# Mutating a minibinder against a Pseudomonadota lipoprotein

Target lipoprotein: MNTFVRTSCAAAVAATALLLSACGGGNDDDPTPSDQLGVLTVTGSTVDGLNGVYGDGNINLTDVDKKNPIGSYPEVCTFRFDGANRVGGSGQAFGDIRYRPDATSVYEAFFTFMDREFRADDGWSDVAVVRDTDRIRLVNKTLTATDGSGARVTVSGVIPMRPNRPSGC

Starting minibinder, 69 residues: SEPRRRFRMQRALEQSPRHFDSLLSLGMSADEIVATLRERVASDGVDLDEFVREMRVYAPRRLREVAAA

Co-folded model of the target and the binder:
């Protein structure tokens, strides 16, 4: 029963062991990340109660709007999402996503999980703007609370964008 | 919904101080800045009267802080 799967698991054991560690490991009972569109998975939270899955694939989106530069702040494409209800509990996730026209990475984003707001502290190398399939992809993106507490979360998931977007968005 | 409205207002208000300071450094008056920020958030699904009220509390406070530095 396990011979071909064992060989695949043995060759993939390093990759499978990393995946199993990501799926079953972590600081607490971290949920398994999902590739389902409109689902965000929070792991590794330094705040009790935030880890979990947000959304069932049906989330509300605003249209993508393109904002002119203001002061030293550049031109950005921006949209918001809501309706990402906590699976198996109460509470919600919300997001405000901003990316430069023609960029493949996010410029600025804020997420609210269970009424706590987070943002990235550094570059957005783990977040991709995928125009061909109308989505934002996050892969274990670490976010820090905006309240100065030093609280952190790690987020993975796929956020849809509406397809009719301004030029460059 | 009420959580959606709170989120949108929170985002509009929390981003505006950065833009206020940038525009102030370019020599714009507080009234011009508040009008500019109102226009910027007009498409964001926020109560614009509430946004302007909050910015009109913020602006003179910020000007006093800058003057005191």
């Amino acid at each position: 029963m396990n011979t071909f799967v064992r060989t695949s698991c043995a060759a993939a054991v390093a990759a499978t062991a990393l995946l199993l560690s990501a799926c079953g490991g972590g600081n607490d009972d971290d949920p398994t990340p999902s590739d389902q569109l409109g689902v965000l998975t929070v792991t590794g939270s330094t705040v009790d109660g935030l880890n979990g899955v947000y959304g069932d694939g049906n989330i509300n989106l605003t249209d993508v709007d393109k904002k002119n530069p203001i002061g030293s702040y550049p031109e950005v494409c921006t949209f918001r999402f809501d309706g990402a209800n906590r699976v198996g509990g109460s509470g919600q996730a919300f997001g405000d996503i901003r990316y430069r026209p023609d960029a493949t990475s996010v410029y600025e984003a804020f997420f609210t999980f269970m009424d706590r707001e987070f943002r990235a502290d550094d570059g957005w190398s783990d977040v991709a703007v995928v125009r061909d399939t109308d989505r934002i992809r996050l892969v274990n993106k670490t976010l820090t609370a905006t309240d100065g507490s030093g609280a952190r979360v790690t987020v993975s998931g796929v956020i849809p964008m509406r397809p009719n977007r301004p030029s460059g968005c | 919904s009420e959580p959606r409205r709170r989120f949108r207002m929170q985002r509009a208000l929390e981003q505006s101080p950065r833009h206020f300071d940038s525009l102030l450094s370019l020599g714009m008056s507080a009234d011009e800045i508040v009008a500019t920020l109102r226009e910027r958030v007009a498409s964001d699904g926020v109560d614009l009267d509430e946004f302007v009220r909050e910015m009109r509390v913020y602006a003179p406070r910020r000007l006093r802080e800058v003057a005191a530095a």

The site is a set of target strands and their neighbouring loops. The strands carry Phe94, Gly95 and Phe110 among charged residues such as Arg80, Asp82, Glu108 and Glu117, while one loop presents Ile70 and Tyr73. Binder helix 1 runs across the strands to this loop, and helix 2 and the loop after it lie near target Lys67. All binder residues discussed are numbered below 50, and all target residues above 60.

Every structure here is predicted, and every outcome is computed from those structures rather than measured. Each mutant is made from the best design so far, called the reference, and compared with it.

## The two helices and the binder loop

R40L, in helix 2, sharply decreases predicted affinity. Arg40 lies against target Lys67 and Ile70, hydrogen bonds to the Asn68 backbone, and bonds to Lys67 through its own backbone. Leucine cannot form side-chain hydrogen bonds, a plausible cause, but the mutant cannot be placed reliably on the target.

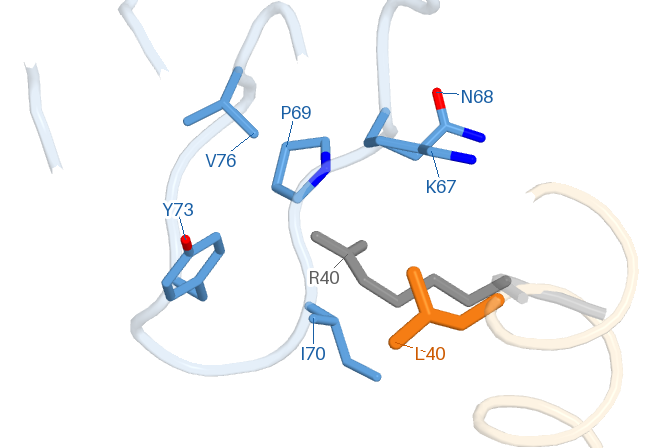
R40L near target Lys67, Asn68 and Ile70, with the old side chain gray, the new one orange and target residues blue. In every panel, a dashed line is a polar contact in that particular model; only those that persist from model to model count as bonds in the text.

F7Y with L23N, both in helix 1, underperforms badly in silico. In the reference, Phe7 covers target Phe94, Gly95, Asp96 and Thr112, and Leu23 meets Ile70. Both mutations add polarity to packing surfaces, though without a trustworthy model of the complex neither can be singled out.

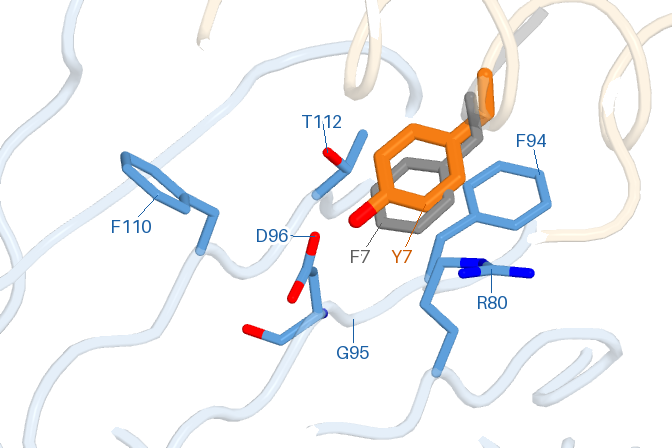
F7Y beside target Phe94, Gly95, Asp96 and Thr112.

Predicted affinity decreases with Q15G and S43G. Gln15 in helix 1 only grazes target Arg98, Glu108 and Phe110, and glycine loses even that. In the binder loop, the hydrogen bonds from Ser43 to Asp65 and Lys67 give way to a backbone bond to Arg80. Glycine may also loosen the helix.

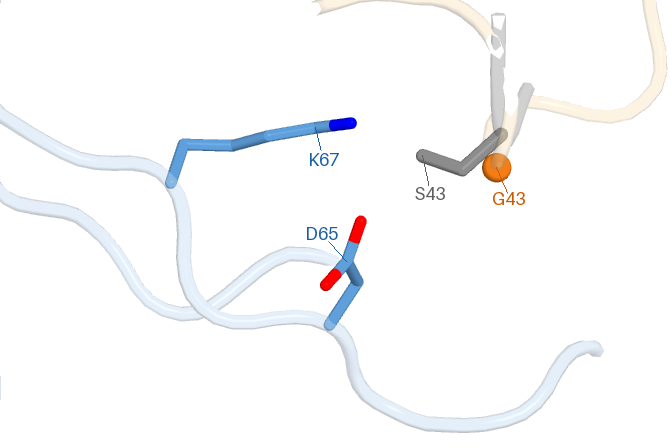
S43G near target Asp65 and Lys67.

E14S with S43D outperforms the starting design in silico and becomes the reference. Ser14 removes a negative charge from helix 1 beside target Glu117, which probably relieves repulsion. Asp43 gives up the serine's hydrogen bonds and finds no lasting partner. Elsewhere, Arg11 gains a salt bridge to Asp96, Ser22 bonds to Ser72 and Gln10 settles against Glu117, while Arg40 loses its packing on Lys67. The share of each mutation is unknown.

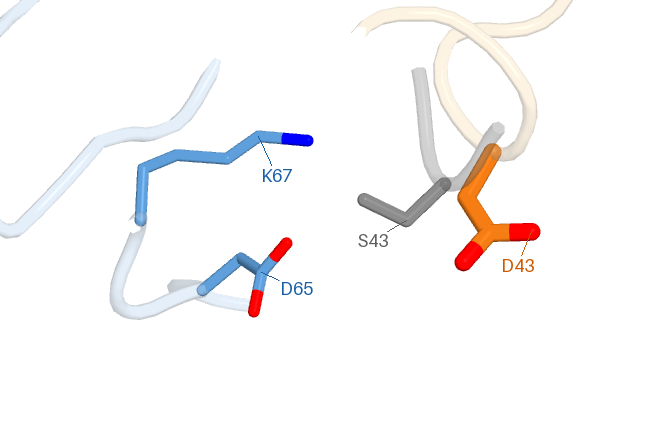
S43D near target Asp65 and Lys67.

## Helix 1 and its flanking contacts

P17Q with L26M increases predicted affinity, and both mutations are carried forward. Met26 rests on target Gly71, which leucine only brushed. Position 17 has no stable target contact either way, but replacing a proline may make helix 1 more regular. Either effect could outweigh the lost packing of Gln10 on Glu117 and of Arg18 on Tyr73.

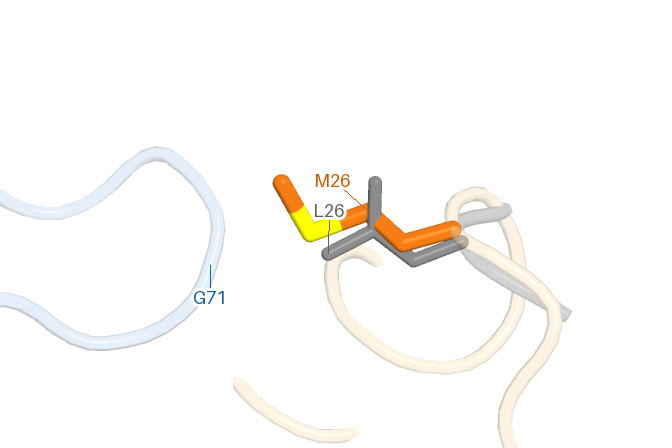
L26M beside target Gly71.

P3A with R18E leaves predicted affinity about level, so the reference stands. Alanine keeps the proline's contact with target Phe94. Glu18 turns a salt bridge with Glu108 into a pairing of like charges, and the contacts do not explain why no net penalty appears.

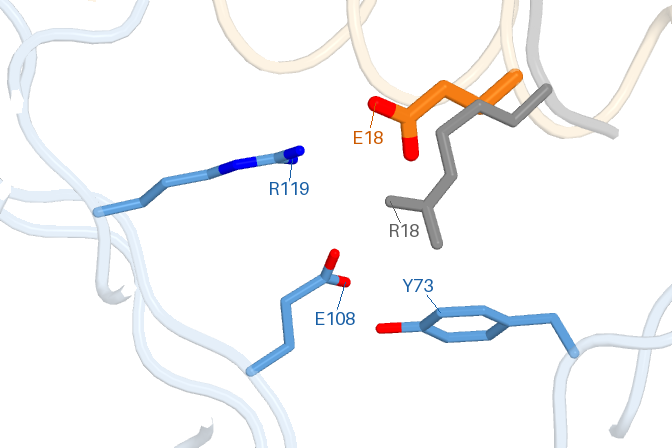
R18E among target Tyr73, Glu108 and Arg119.

The mutant carrying R6Q and R8K underperforms in silico. Early in helix 1, Arg6 pairs with target Asp115 and Arg8 with Asp82. Both salt bridges vanish, even though lysine keeps the positive charge, perhaps because it lacks the reach and geometry of arginine. A new hydrogen bond from Gln10 to Glu117 apparently does not compensate.

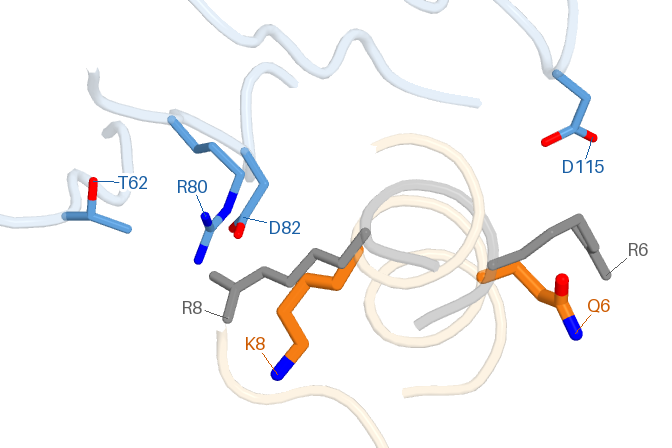
R8K and R6Q with target Arg80, Asp82 and Asp115.

Q15E with R40Q decreases predicted affinity. Glu15 gains a salt bridge to target Arg98 but trades a hydrogen bond with Glu108 for a nearby like charge. On helix 2, Gln40 keeps the Lys67 and Ile70 contacts yet loses the bond to the Asn68 backbone. Either change could be responsible.

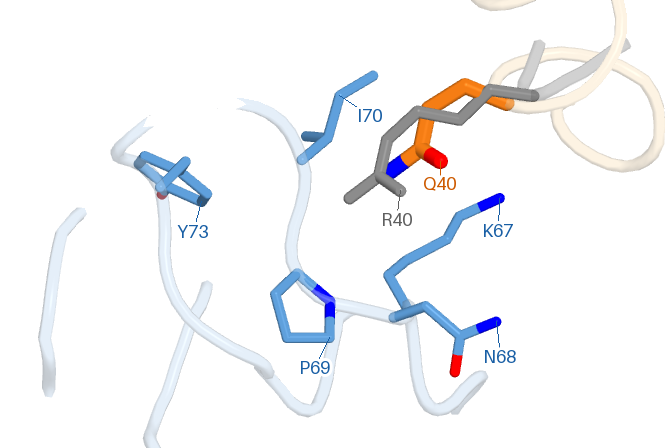
R40Q near target Lys67, Asn68 and Ile70.

P3G with Q10R performs much like the reference in silico and is not kept. Gln10 only skims target Glu117, whereas Arg10 forms a salt bridge with Asp115. Gly3 loses most of the packing on Phe94, so a gain and a loss may be cancelling.

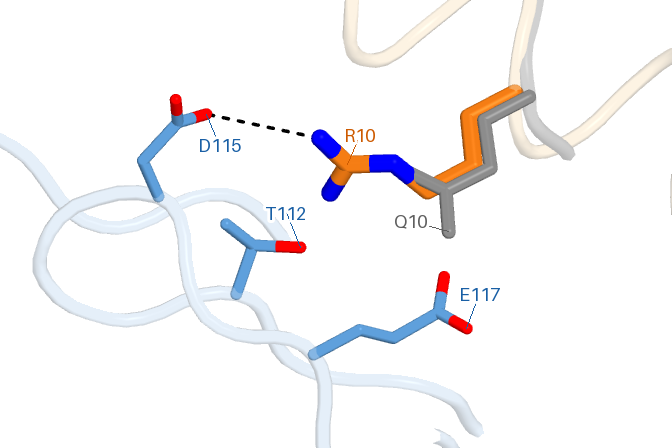
Q10R near target Thr112, Asp115 and Glu117.

With P3A and H19Q, predicted affinity decreases. Ala3 still meets target Phe94, and Gln19, like histidine, lies against Ile70 and Tyr73. Elsewhere, Ser22 gains contact with Tyr73 and Phe7 loses contact with Arg80. P3A also appears in a neutral mutant, which suggests, without proving it, that the flat histidine ring suits this loop better than glutamine.

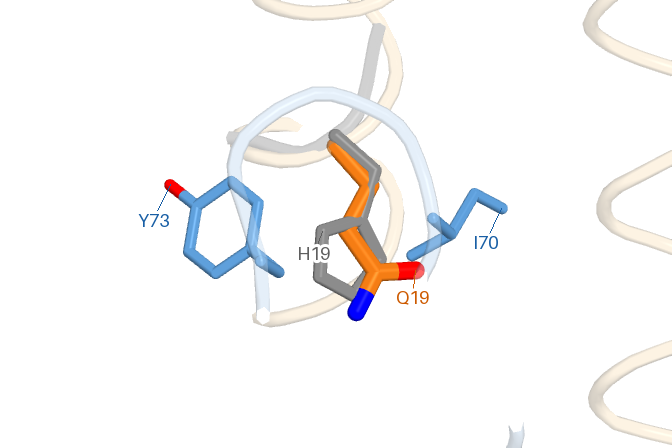
H19Q beside target Ile70 and Tyr73.

L37E with D43F underperforms by a wide margin in silico. Leu37 in helix 2 has only a glancing contact with target Ile70, and Asp43 in the loop has no steady one. The mutant yields no dependable bound arrangement, so contacts cannot explain the drop. A charge replacing leucine might disturb the binder's own packing.

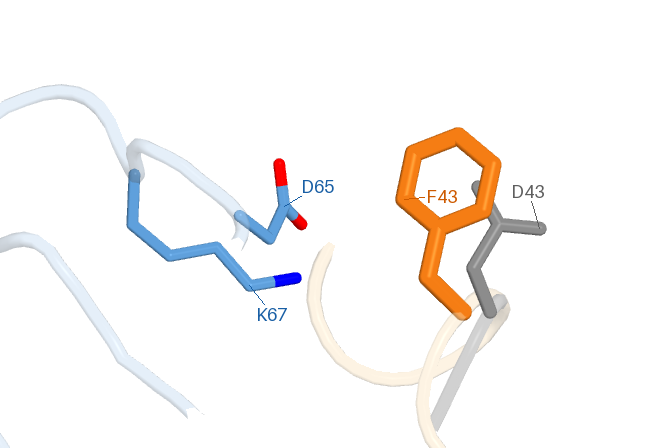
D43F laid onto the reference pose, near target Asp65 and Lys67.

## Over the target strands and their acidic edge

F7W with Q15E has little effect on predicted affinity, and neither is adopted. Trp7 covers much the same surface as phenylalanine and hydrogen bonds to target Thr112, suggesting room for a larger ring over Gly95. Glu15 again pairs with Arg98 while sitting close to Glu108. Asp44 gains a salt bridge to Arg80, but Arg11 loses packing on Asp96 and Ser22 loses a bond to Ser72.

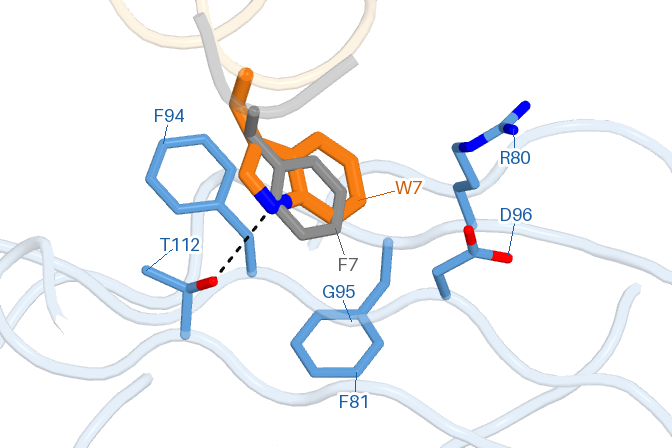
F7W with target Arg80, Phe94, Gly95, Asp96 and Thr112.

Q10R alone outperforms the reference in silico and replaces it. Where glutamine hardly reached the target, arginine forms a salt bridge with Asp115 and lies along Glu117, a good match for this acidic edge. The same mutation brought no gain alongside P3G, which implies that Gly3 carries a cost, probably through lost Phe94 packing or a looser helix.

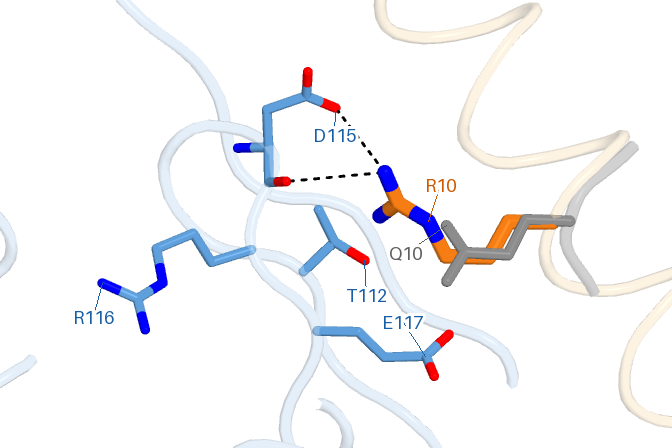
Q10R with target Asp115, Arg116 and Glu117.

S14Q causes a large decrease in predicted affinity. Ser14 has no persistent target contact, and Gln14 only brushes Glu117. The losses lie earlier in helix 1: the bond from Arg4 to the Asp82 backbone, the bridge from Arg6 to Asp115, and Phe7 packing on Arg80. The longer side chain may shift the helix, so size as well as charge could have counted against the original Glu14.

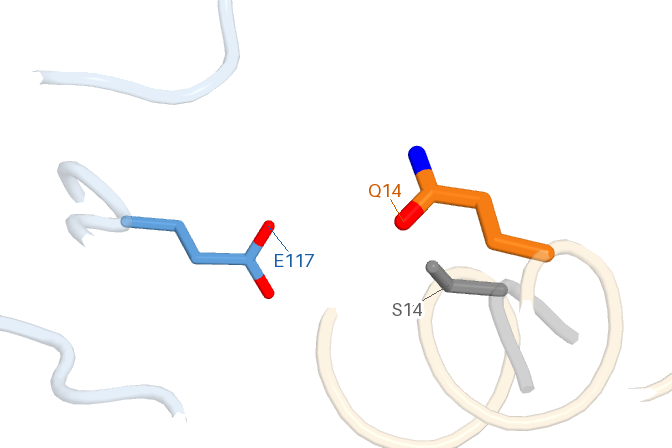
S14Q beside target Glu117.

R10I with R18L underperforms in silico. The salt bridges to target Asp115 and Glu108 disappear, and neither hydrophobic replacement engages the target. Pro3 and Arg4 also lose their packing on Phe94, as does Phe7 on Asp96. Since a mutant containing R18E was tolerated, position 10 is the likelier cause, though it is not isolated here.

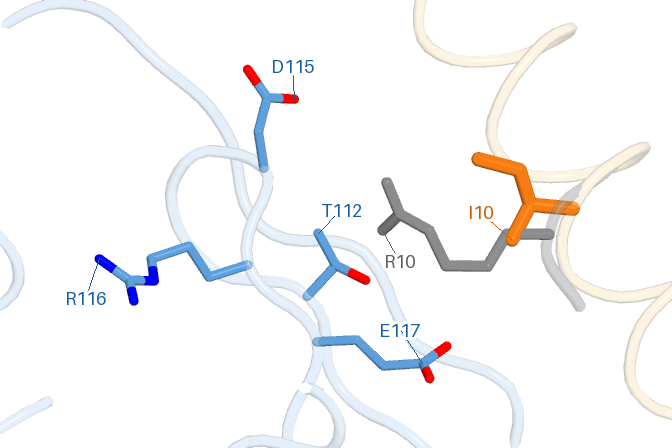
R10I near target Asp115 and Glu117.

Predicted affinity is essentially unchanged by F7Y with R10H, and the reference stays. Tyr7 remains over target Phe94 and hydrogen bonds to the backbone of Gly95 and Asp96. His10 loses the Asp115 salt bridge but bonds to Glu117. Tyrosine can therefore fit here, which points toward L23N in the earlier pairing, although the surrounding sequence differs.

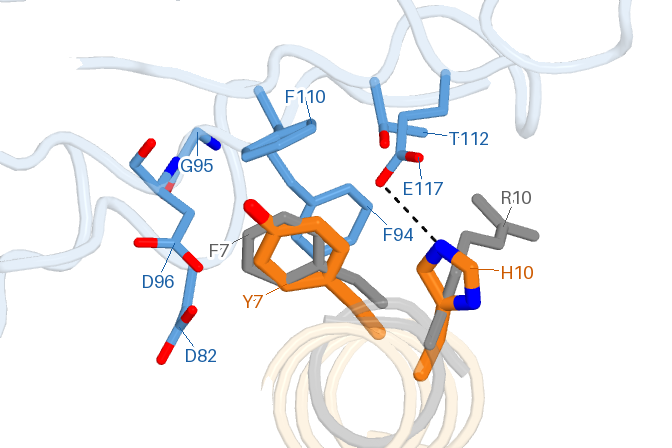
F7Y and R10H with target Phe94, Gly95, Asp96 and Glu117.

## Around the target's Ile70 loop

L23F with R40I underperforms the reference in silico. Phe23 in helix 1 keeps contact with target Ile70 but loses Gly71. Ile40 in helix 2 loses the hydrogen bonds to Lys67 and Asn68 and scarcely reaches Ile70. Ser22 and Met26 also release Ser72 and Gly71, so the fit around the whole loop seems to suffer.

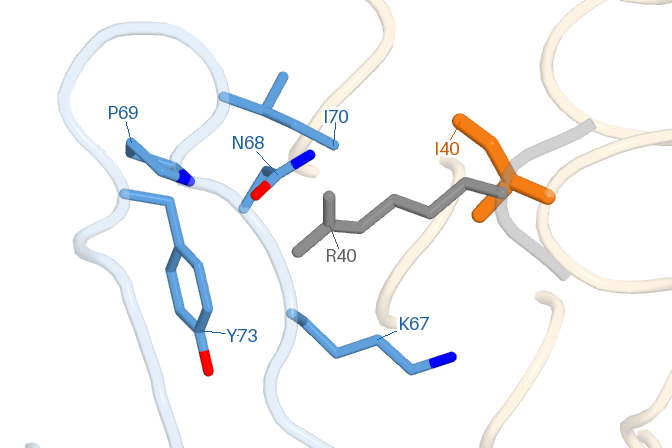
R40I near target Lys67, Asn68 and Ile70.

## The whole interface

The best design carries Q10R, E14S, P17Q, L26M and S43D. It far outperforms the starting design in silico, and its interface is predicted with confidence.

Final minibinder: SEPRRRFRMRRALSQSQRHFDSLLSMGMSADEIVATLRERVADDGVDLDEFVREMRVYAPRRLREVAAA

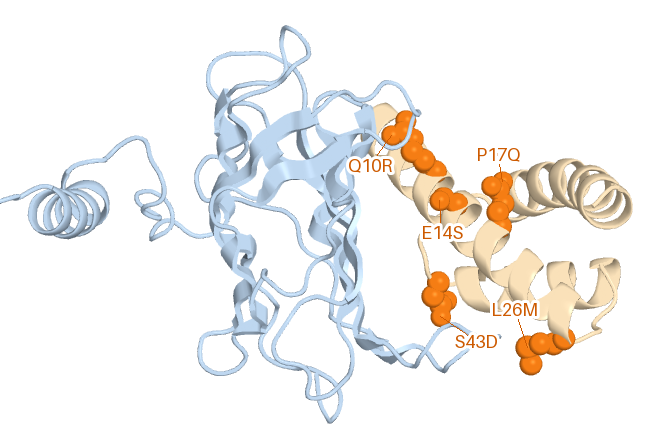
The final complex, with the target pale blue, the binder pale orange and side chains that differ from the start as orange spheres.

The predictions favor a helix that lays an aromatic ring at position 7 over target Phe94, Gly95 and Asp96. Phenylalanine serves, and tyrosine and tryptophan are each tolerated in a double mutant. Around it they favor arginines facing target acids: Arg6 and Arg10 at Asp115, Arg4 and Arg8 at Asp82, and Arg11 at Glu117. Position 14 does best with a small, neutral serine, and position 3 with enough side chain to meet Phe94.

At the target's Ile70 loop, the favored design packs with His19, Leu23 and Met26 and hydrogen bonds through Ser22 and Arg40, while Asp44 pairs with nearby Lys67. Every mutant lacking Arg40 has lower predicted affinity. The predictions also argue against a longer side chain at 14 and glycine at 3. Less firmly, because the mutations came in pairs, they discourage removing the arginines at 6 and 8, replacing His19, or putting polar residues at 23 and 37.